# A nanobody against a bacterial ABC transporter

The target was a bacterial ABC transporter, or possibly a single domain of one.

Target sequence: MTNESHEYQVVLEFHGDDAENFDRVIALEMKLEVELLSGEVDGHDVGGGIVNIFIDTRDPKRCFEEAMQIINDMEPKPVEAGYRDFEDEDYIRLLPANDLTPFELK

The binder was a nanobody (VHH) of 114 residues, numbered sequentially along the chain and not by an antibody scheme.

Starting design: QVQLVESGGGLVQAGGSLRLSCAASGSDISNDVMGWYRQAPGKQRELVAAINYDGRAAYADSVKGRFTLSRDNAKNTVYLQMNSLKPEDTAVYYCNVLEYWDYWGQGTQVTVSS

A model of the two together, with the target as the first chain:
């Protein structure tokens, strides 16, 4: 029997509660959309002062590392990040790296 | 040091079209991600379109379907085709390397009247 990789979702969470930060997050999304090789930007959602960028990938840790490199010299930075297998409801935290609590989609 | 010169702006009636050009000199931009930004009076500069080196492009929702970004690396130039223009598209338009904001050209004024 072979192990199969599941398709994953990476979530990058930003504060977007003022117009300047929201516009900057949209610029980050566009840069990811045109540069990312290890995943595909699926879009964003907005609510409660939060903007989430969603990325579909086969390798969420590599995808997260690539995404962070692509946006490294831009602002703002994600405040949280996580990923999940699309067959699971629970997210695994990617950012902050030392936080052992589950990531919660907001 | 790269020098970027925007051109092609002007006065146009709503529903009209303009084609903006961004010609680079002093450095080759063919491997850069290029963006078009706009700034209306009293507003922050915003990114409206971006294109990578192989022609893959993304657009802000406010311009998607109306604006088309392209590049001609042999001429060291990027273009923004703007169709179905609206008064809210009135702004100074700038191009730049997406990752760097240390230098901006003078931009090109686009004015859309009703």
């Amino acid at each position: 029997m072979t192990n199969e990789s599941h398709e994953y979702q990476v979530v990058l969470e930003f504060h977007g509660d003022d117009a300047e930060n929201f516009d900057r997050v949209i610029a980050l999304e566009m840069k990811l959309e045109v540069e990312l090789l290890s995943g595909e930007v699926d879009g964003h959602d907005v609510g409660g002062g939060i903007v989430n960028i969603f990325i579909d990938t086969r390798d969420p840790k590599r995808c997260f590392e690539e995404a962070m490199q692509i946006i490294n010299d831009m602002e703002p930075k994600p405040v949280e990040a996580g990923y999940r297998d699309f067959e699971d409801e629970d997210y695994i935290r990617l950012l902050p790296a030392n936080d052992l609590t589950p990531f919660e989609l907001k | 040091q790269v020098q970027l010169v925007e051109s092609g702006g002007g006065l146009v009636q709503a529903g009209g079209s303009l084609r903006l050009s961004c010609a680079a000199s002093g450095s080759d931009i063919s491997n850069d991600v290029m963006g078009w930004y706009r700034q209306a009076p009293g507003k922050q500069r915003e990114l409206v379109a971006a294109i990578n080196y192989d022609g893959r492009a993304a657009y802000a929702d406010s311009v998607k379907g109306r604006f088309t970004l392209s590049r001609d690396n042999a001429k060291n130039t990027v273009y923004l085709q703007m169709n179905s223009l609206k008064p809210e598209d009135t702004a100074v338009y700038y191009c730049n390397v997406l990752e760097y904001w240390d230098y901006w050209g003078q931009g090109t004024q686009v004015t859309v009247s009703s």

The site was a helical face of the target running from A19 to E35, with nearby loop residues. At the start, the binder's framework and CDR2 covered target A27, M30, E33 and V34, while CDR1 met target E35 and CDR3 met target K31.

All structures and effects described here came from computational prediction, and none was measured. Each variant was made from the incumbent, the best design up to that point, and compared with it. Substitutions always refer to the binder.

## The CDR3 tip and the CDR2 strand

The first variant was Y100->N, at a CDR3 tyrosine with no lasting contact with the target. The substitution was expected to leave the complex about as strong as before. Asparagine made no steady contact either, which suggested that the ring had contributed little. The starting design remained the incumbent.

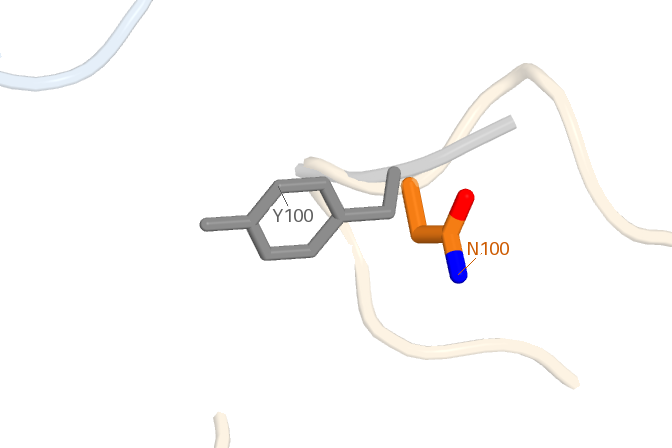
Y100->N, with the old binder laid onto the new pose and the old side chain gray, the new one orange and target residues blue, though none is close enough to appear here. The close-ups each come from a single predicted structure, whose polar contacts are dashed; the text counts only contacts that most of the models share.

A58->Y + Y59->R + E99->D altered two loops. In CDR2, A58 had rested against target M30 and E33, and Y59 had grazed M30. In CDR3, E99 had formed a salt bridge with target K31 while lying near the like-charged target E35. Against the incumbent, this variant likely lost on binding. It could not be placed reliably on the target. A bulky ring at 58 or a shorter acid at 99 could each have disturbed the fit, but the effects were not separable.

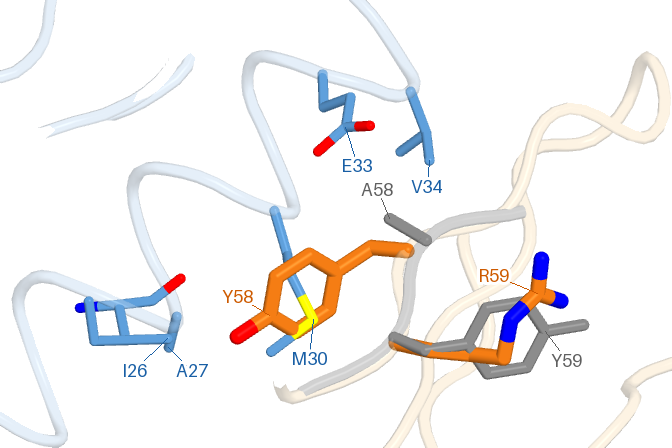
A58->Y and Y59->R, laid onto the earlier design's pose, beside target I26, A27, M30, E33 and V34.

A57->Y enlarged a CDR2 alanine that had only brushed target V34. The change decreased the binder's predicted affinity, and no dependable pose emerged. There may have been too little room for a ring at this edge of the interface. The starting design stayed in place.

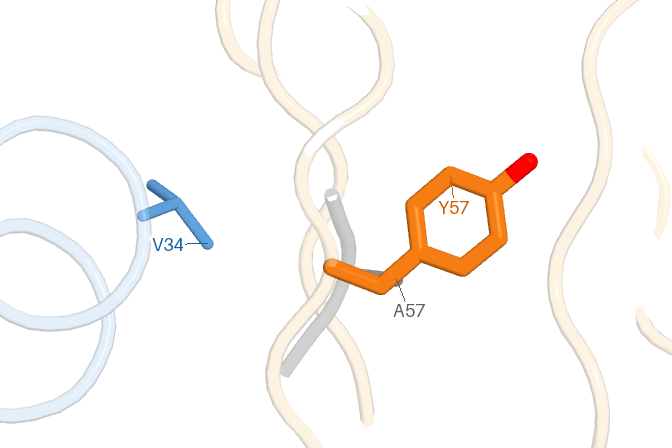
A57->Y beside target V34.

## Along the helix, from D23 to E35

D54->V + L98->I + W101->F came next. L98 in CDR3 had leaned on target K31, while D54 in CDR2 and W101 in CDR3 had no stable partner on the target. Together the substitutions were expected to strengthen the complex greatly, and this variant became the incumbent.

I98 reached target A27 as well as K31, and F101 lay across target D23, R24 and A27. V54 stayed out of contact, while binder N52 gained a hydrogen bond to target E35. CDR3 appeared to fit the helix more closely, with nonpolar side chains covering an alanine and the carbon stems of its charged neighbours. This variant alone could not assign the credit.

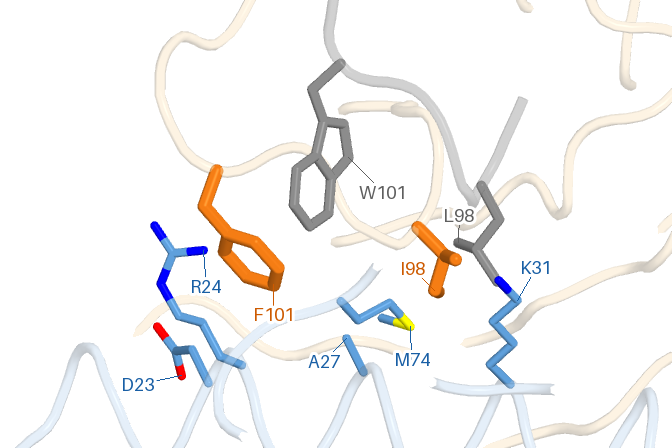
L98->I and W101->F with target D23, R24, A27, K31 and M74.

A50->S added a hydroxyl to a CDR2 alanine that had sat against target M30. Against the incumbent, it likely lost on binding by a wide margin, and no reliable pose was found. Burying a hydroxyl is costly unless it finds a hydrogen-bond partner, and a methionine is a poor one, which probably explained so large an effect from one atom.

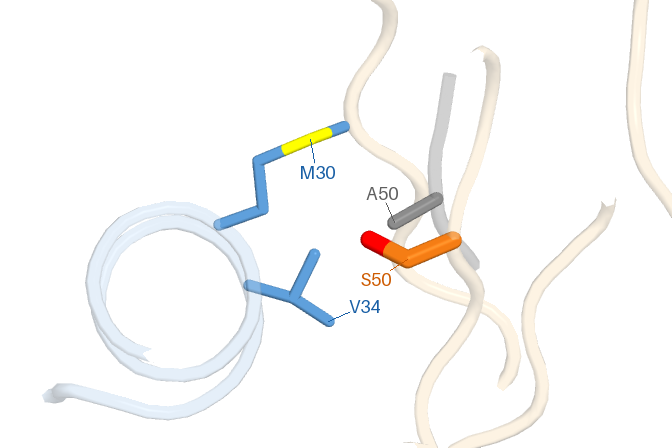
A50->S beside target M30 and V34.

I98->L restored the original residue where isoleucine had touched target A27 and K31. The reversal lowered the binder's modelled affinity. Leucine kept K31 but missed A27. Binder E99 gained packing against target K31, but binder V33 lost target V34 and binder F101 lost target R24. Isoleucine branches closer to the backbone, and that shape seemed to seat the wider interface better. I98 was kept.

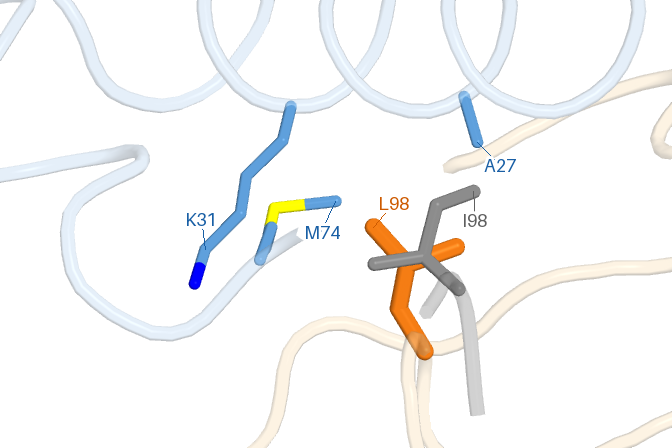
I98->L with target A27, K31 and M74.

Y53->F removed the hydroxyl from a CDR2 tyrosine that had skimmed target E35. This was expected to weaken the complex. Phenylalanine made the same marginal contact, so the contacts did not explain the loss, and tyrosine stayed.

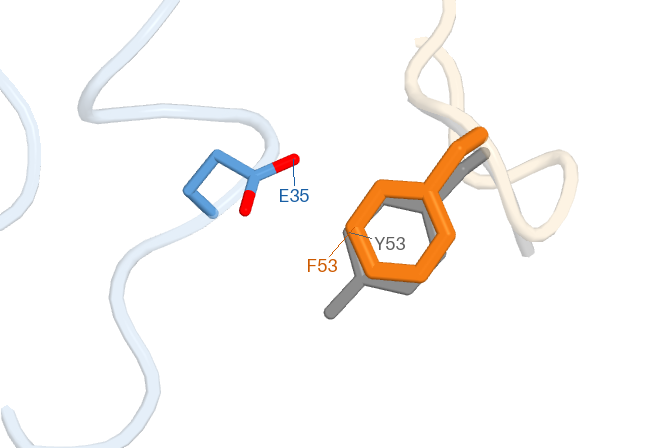
Y53->F beside target E35.

Y59->W put a larger ring at the CDR2 position that had grazed target M30. Against the incumbent, it was predicted to lose on binding. Tryptophan touched M30 just as lightly, so its extra surface apparently bought nothing, though the cause of the decline was unclear.

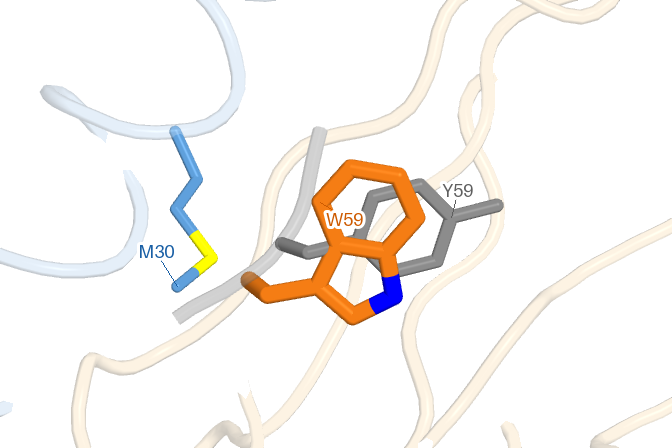
Y59->W beside target M30.

I98->E introduced an acid where isoleucine had covered target A27 and K31. The change sharply decreased the binder's predicted affinity and left it without a trustworthy pose. Although a lysine was close by, the position seemed to call for nonpolar packing, and a carboxylate pressed against alanine would give up water for little return. The incumbent was unchanged.

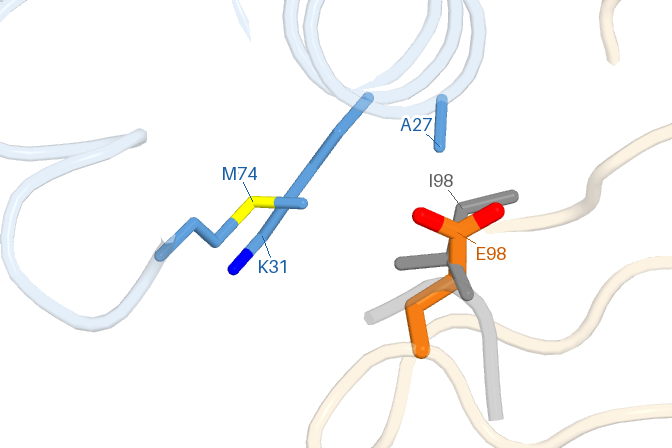
I98->E, laid onto the earlier design's pose, with target A27, K31 and M74.

## CDR1

M34->I replaced a binder methionine that had no persistent contact with the target. It was expected to strengthen the complex, and the variant became the incumbent. Isoleucine also stayed clear of the target. This position usually points into a nanobody's core, so a stiffer side chain may have steadied CDR1, but the contacts offered no direct explanation.

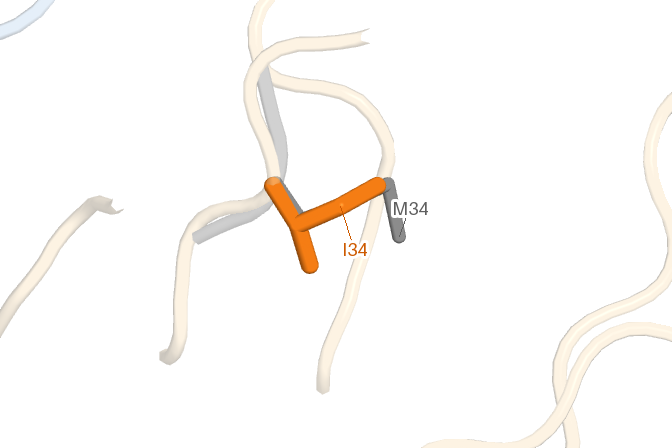
M34->I, with no target residue close enough to be drawn.

N31->G removed the side chain of another binder residue that had not engaged the target. Against the incumbent, it likely tied on binding. Glycine made no lasting contact either, consistent with a position that mattered little to the interface. Asparagine was retained.

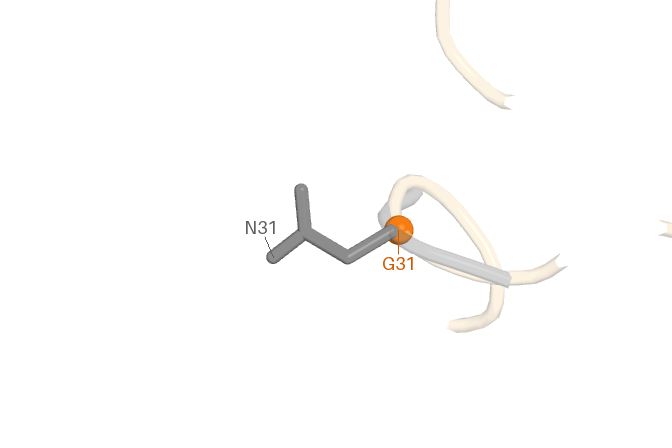
N31->G, with no target residue near enough to be shown.

## CDR2 and CDR3 across the site

A57->L + Y59->L + I98->L placed leucines at two CDR2 positions that had lightly touched target V34 and M30, respectively, and at the CDR3 position over target A27 and K31. The combination greatly reduced the binder's computed affinity, and its placement became uncertain. I98->L alone had cost less in an earlier incumbent, so the CDR2 substitutions may have added to the damage.

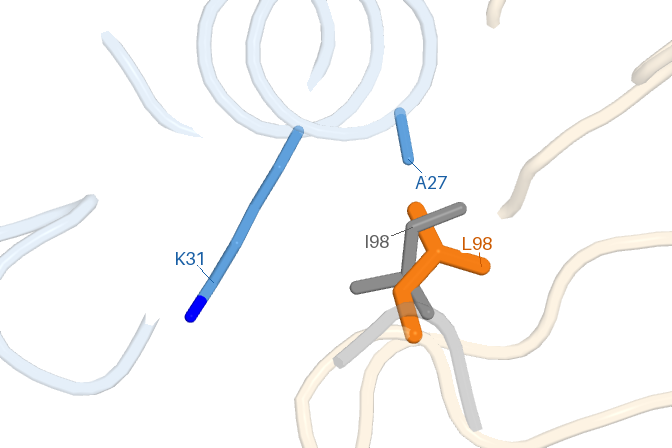
I98->L, laid onto the earlier design's pose, with target A27 and K31.

N52->I + A57->K + A58->H was confined to CDR2. N52 had lain against target V34 and hydrogen-bonded to its backbone and to target E35. A57 had brushed V34, and A58 had met target M30 and E33. The variant was expected to weaken the complex severely, and it yielded no reliable pose. Isoleucine has no side-chain hydrogen-bonding group, and both alanines gave way to much larger residues, so several causes were plausible.

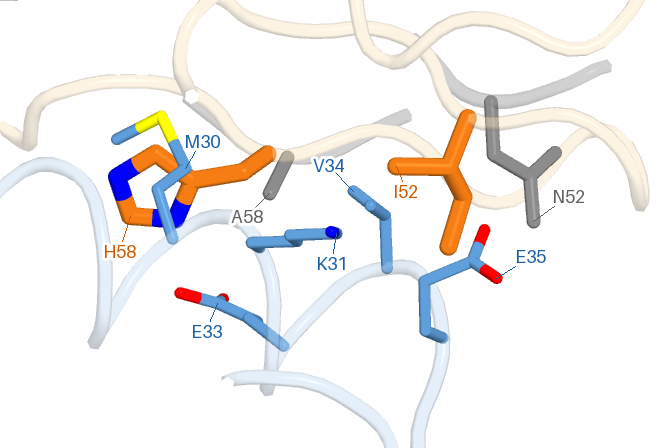
N52->I and A58->H, laid onto the earlier design's pose, with target M30, K31, E33, V34 and E35.

F101->Y added a hydroxyl to the CDR3 ring that had spanned target D23, R24 and A27. Against the incumbent, it likely lost heavily on binding. Tyrosine hydrogen-bonded to D23 and still lay against R24, but no longer covered A27, and binder N52 lost its bond to target E35. The hydroxyl may have pulled the ring out of position. Tryptophan had made no steady contact here either, so the spot appeared to suit a compact, wholly nonpolar ring. F101 was kept.

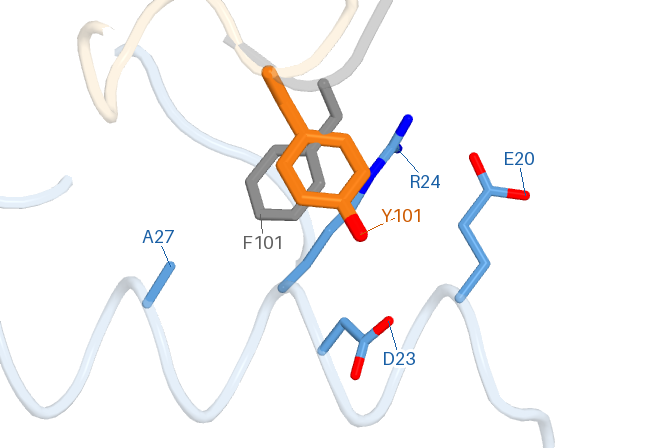
F101->Y with target E20, D23, R24 and A27.

I98->L was then repeated alone, now with I34 in the binder, again replacing the isoleucine over target A27 and K31. It decreased the predicted affinity once more. This time leucine kept both contacts, but binder V33 again lost target V34. That recurring loss suggested that the shape at 98 influenced how the whole binder sat on the helix.

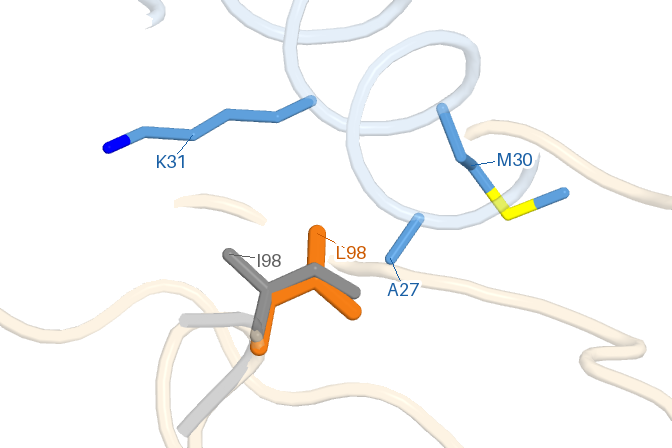
I98->L with target A27, M30 and K31.

A58->Q + I98->W + E99->G changed three contact residues. A58 had met target M30 and E33, and I98 had met target A27 and K31. E99 had paired with target K31 and touched target M74, close to the like-charged target D73. The set was expected to weaken the complex greatly, and no credible pose was obtained. Crowding at 58 or 98, loss of the salt bridge and a looser CDR3 could all have contributed.

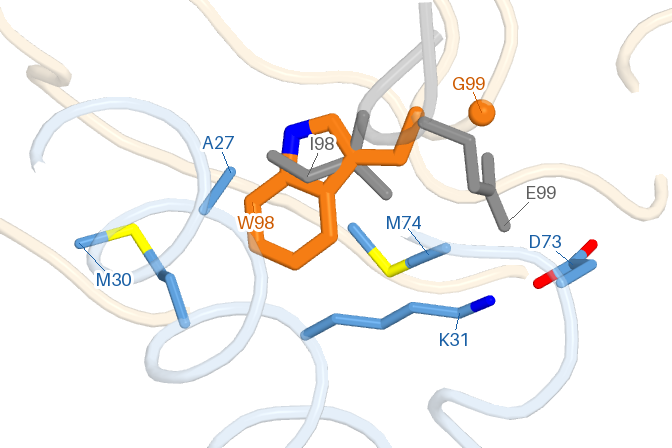
I98->W and E99->G, laid onto the earlier design's pose, with target A27, M30, K31, D73 and M74.

R56->N shortened a CDR2 arginine that had rested on target V34 and hydrogen-bonded to the backbone of target E33 and L36. Against the incumbent, it was predicted to lose on binding. Asparagine only brushed V34 and was probably too short to reach the backbone carbonyls at the end of the helix. Arginine stayed.

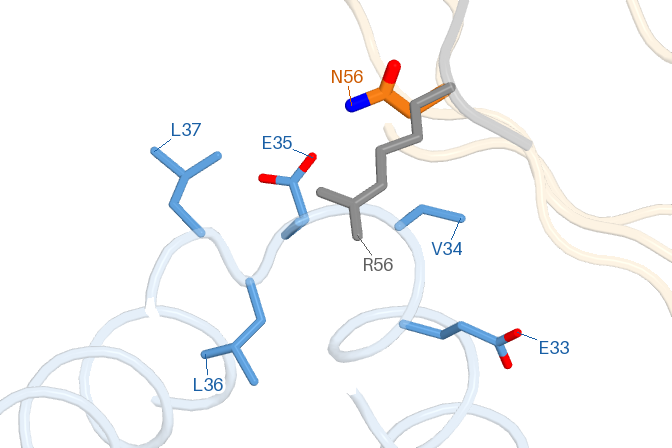
R56->N with target E33, V34, E35, L36 and L37.

Y53->S removed the CDR2 ring that had skimmed target E35. The change increased the binder's predicted affinity, and this variant became the incumbent. Serine had no steady contact with the target, and the bond from binder N52 to target E35 disappeared, so the contacts did not account for the gain. Since phenylalanine had done worse than tyrosine, a small polar residue may simply have suited this edge better than an exposed ring.

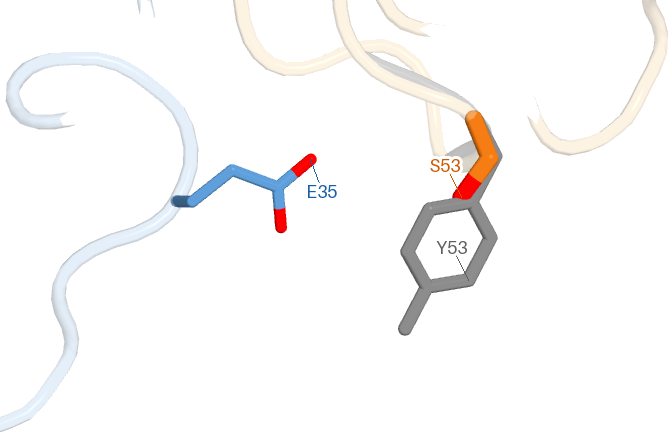
Y53->S beside target E35.

N52->T + E99->G + F101->P touched both ends of the site. N52 had bonded to the backbone of target V34 and lain against V34 and E35. E99 had held its salt bridge to target K31 and touched target M74, and F101 had covered target D23, R24 and A27. The variant was expected to weaken the complex drastically, and it could not be positioned with confidence. It altered a hydrogen-bonding residue, an ion pair and a packed ring at once, so no single cause could be named. It was not carried forward.

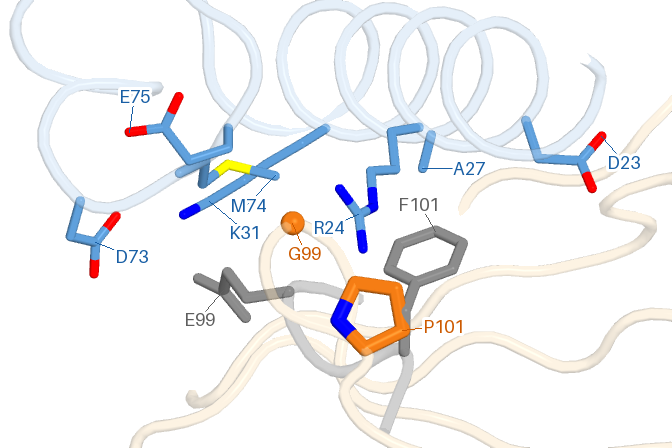
E99->G and F101->P with target D23, R24, A27, K31, D73, M74 and E75.

## The resulting design

The best design carried M34->I + Y53->S + D54->V + L98->I + W101->F. It was predicted to bind far better than the starting design, with a confidently modelled interface.

Final design: QVQLVESGGGLVQAGGSLRLSCAASGSDISNDVIGWYRQAPGKQRELVAAINSVGRAAYADSVKGRFTLSRDNAKNTVYLQMNSLKPEDTAVYYCNVIEYFDYWGQGTQVTVSS

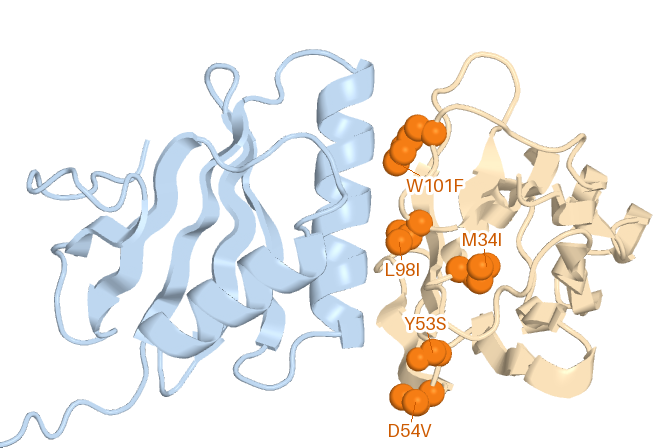
The whole final complex, with the target pale blue, the binder pale orange and the side chains that differ from the start as orange spheres.

## What the target wants from a binder

The predictions favored close nonpolar packing along the helix. Binder I98 covered target A27 and K31, and binder F101 covered target D23, R24 and A27. Isoleucine outdid leucine and glutamate at 98, and phenylalanine outdid tyrosine at 101. Around target M30, the binder presented framework L47 and two alanines, A50 and A58. At the end of the helix, binder V33 met target V34 and E35.

Polar contacts flanked this patch. Binder N52 bonded to the backbone of target V34, the long side chain at binder 56 was favored over asparagine, and binder E99 paired with target K31. The needs at 52, 58 and 99 were less certain, because those positions changed only in combinations. Away from direct contact, the predictions favored isoleucine at binder 34 and serine at 53, and were indifferent to the substitutions tried at 31 and 100. V54 was carried along without being tested alone.

The changes to avoid, on these predictions, were a hydroxyl at binder 50 or 101, an acid at 98, and larger rings at the lightly touching positions 57 and 59. Even a new hydrogen bond, as at 101, did not appear to make up for disturbed packing.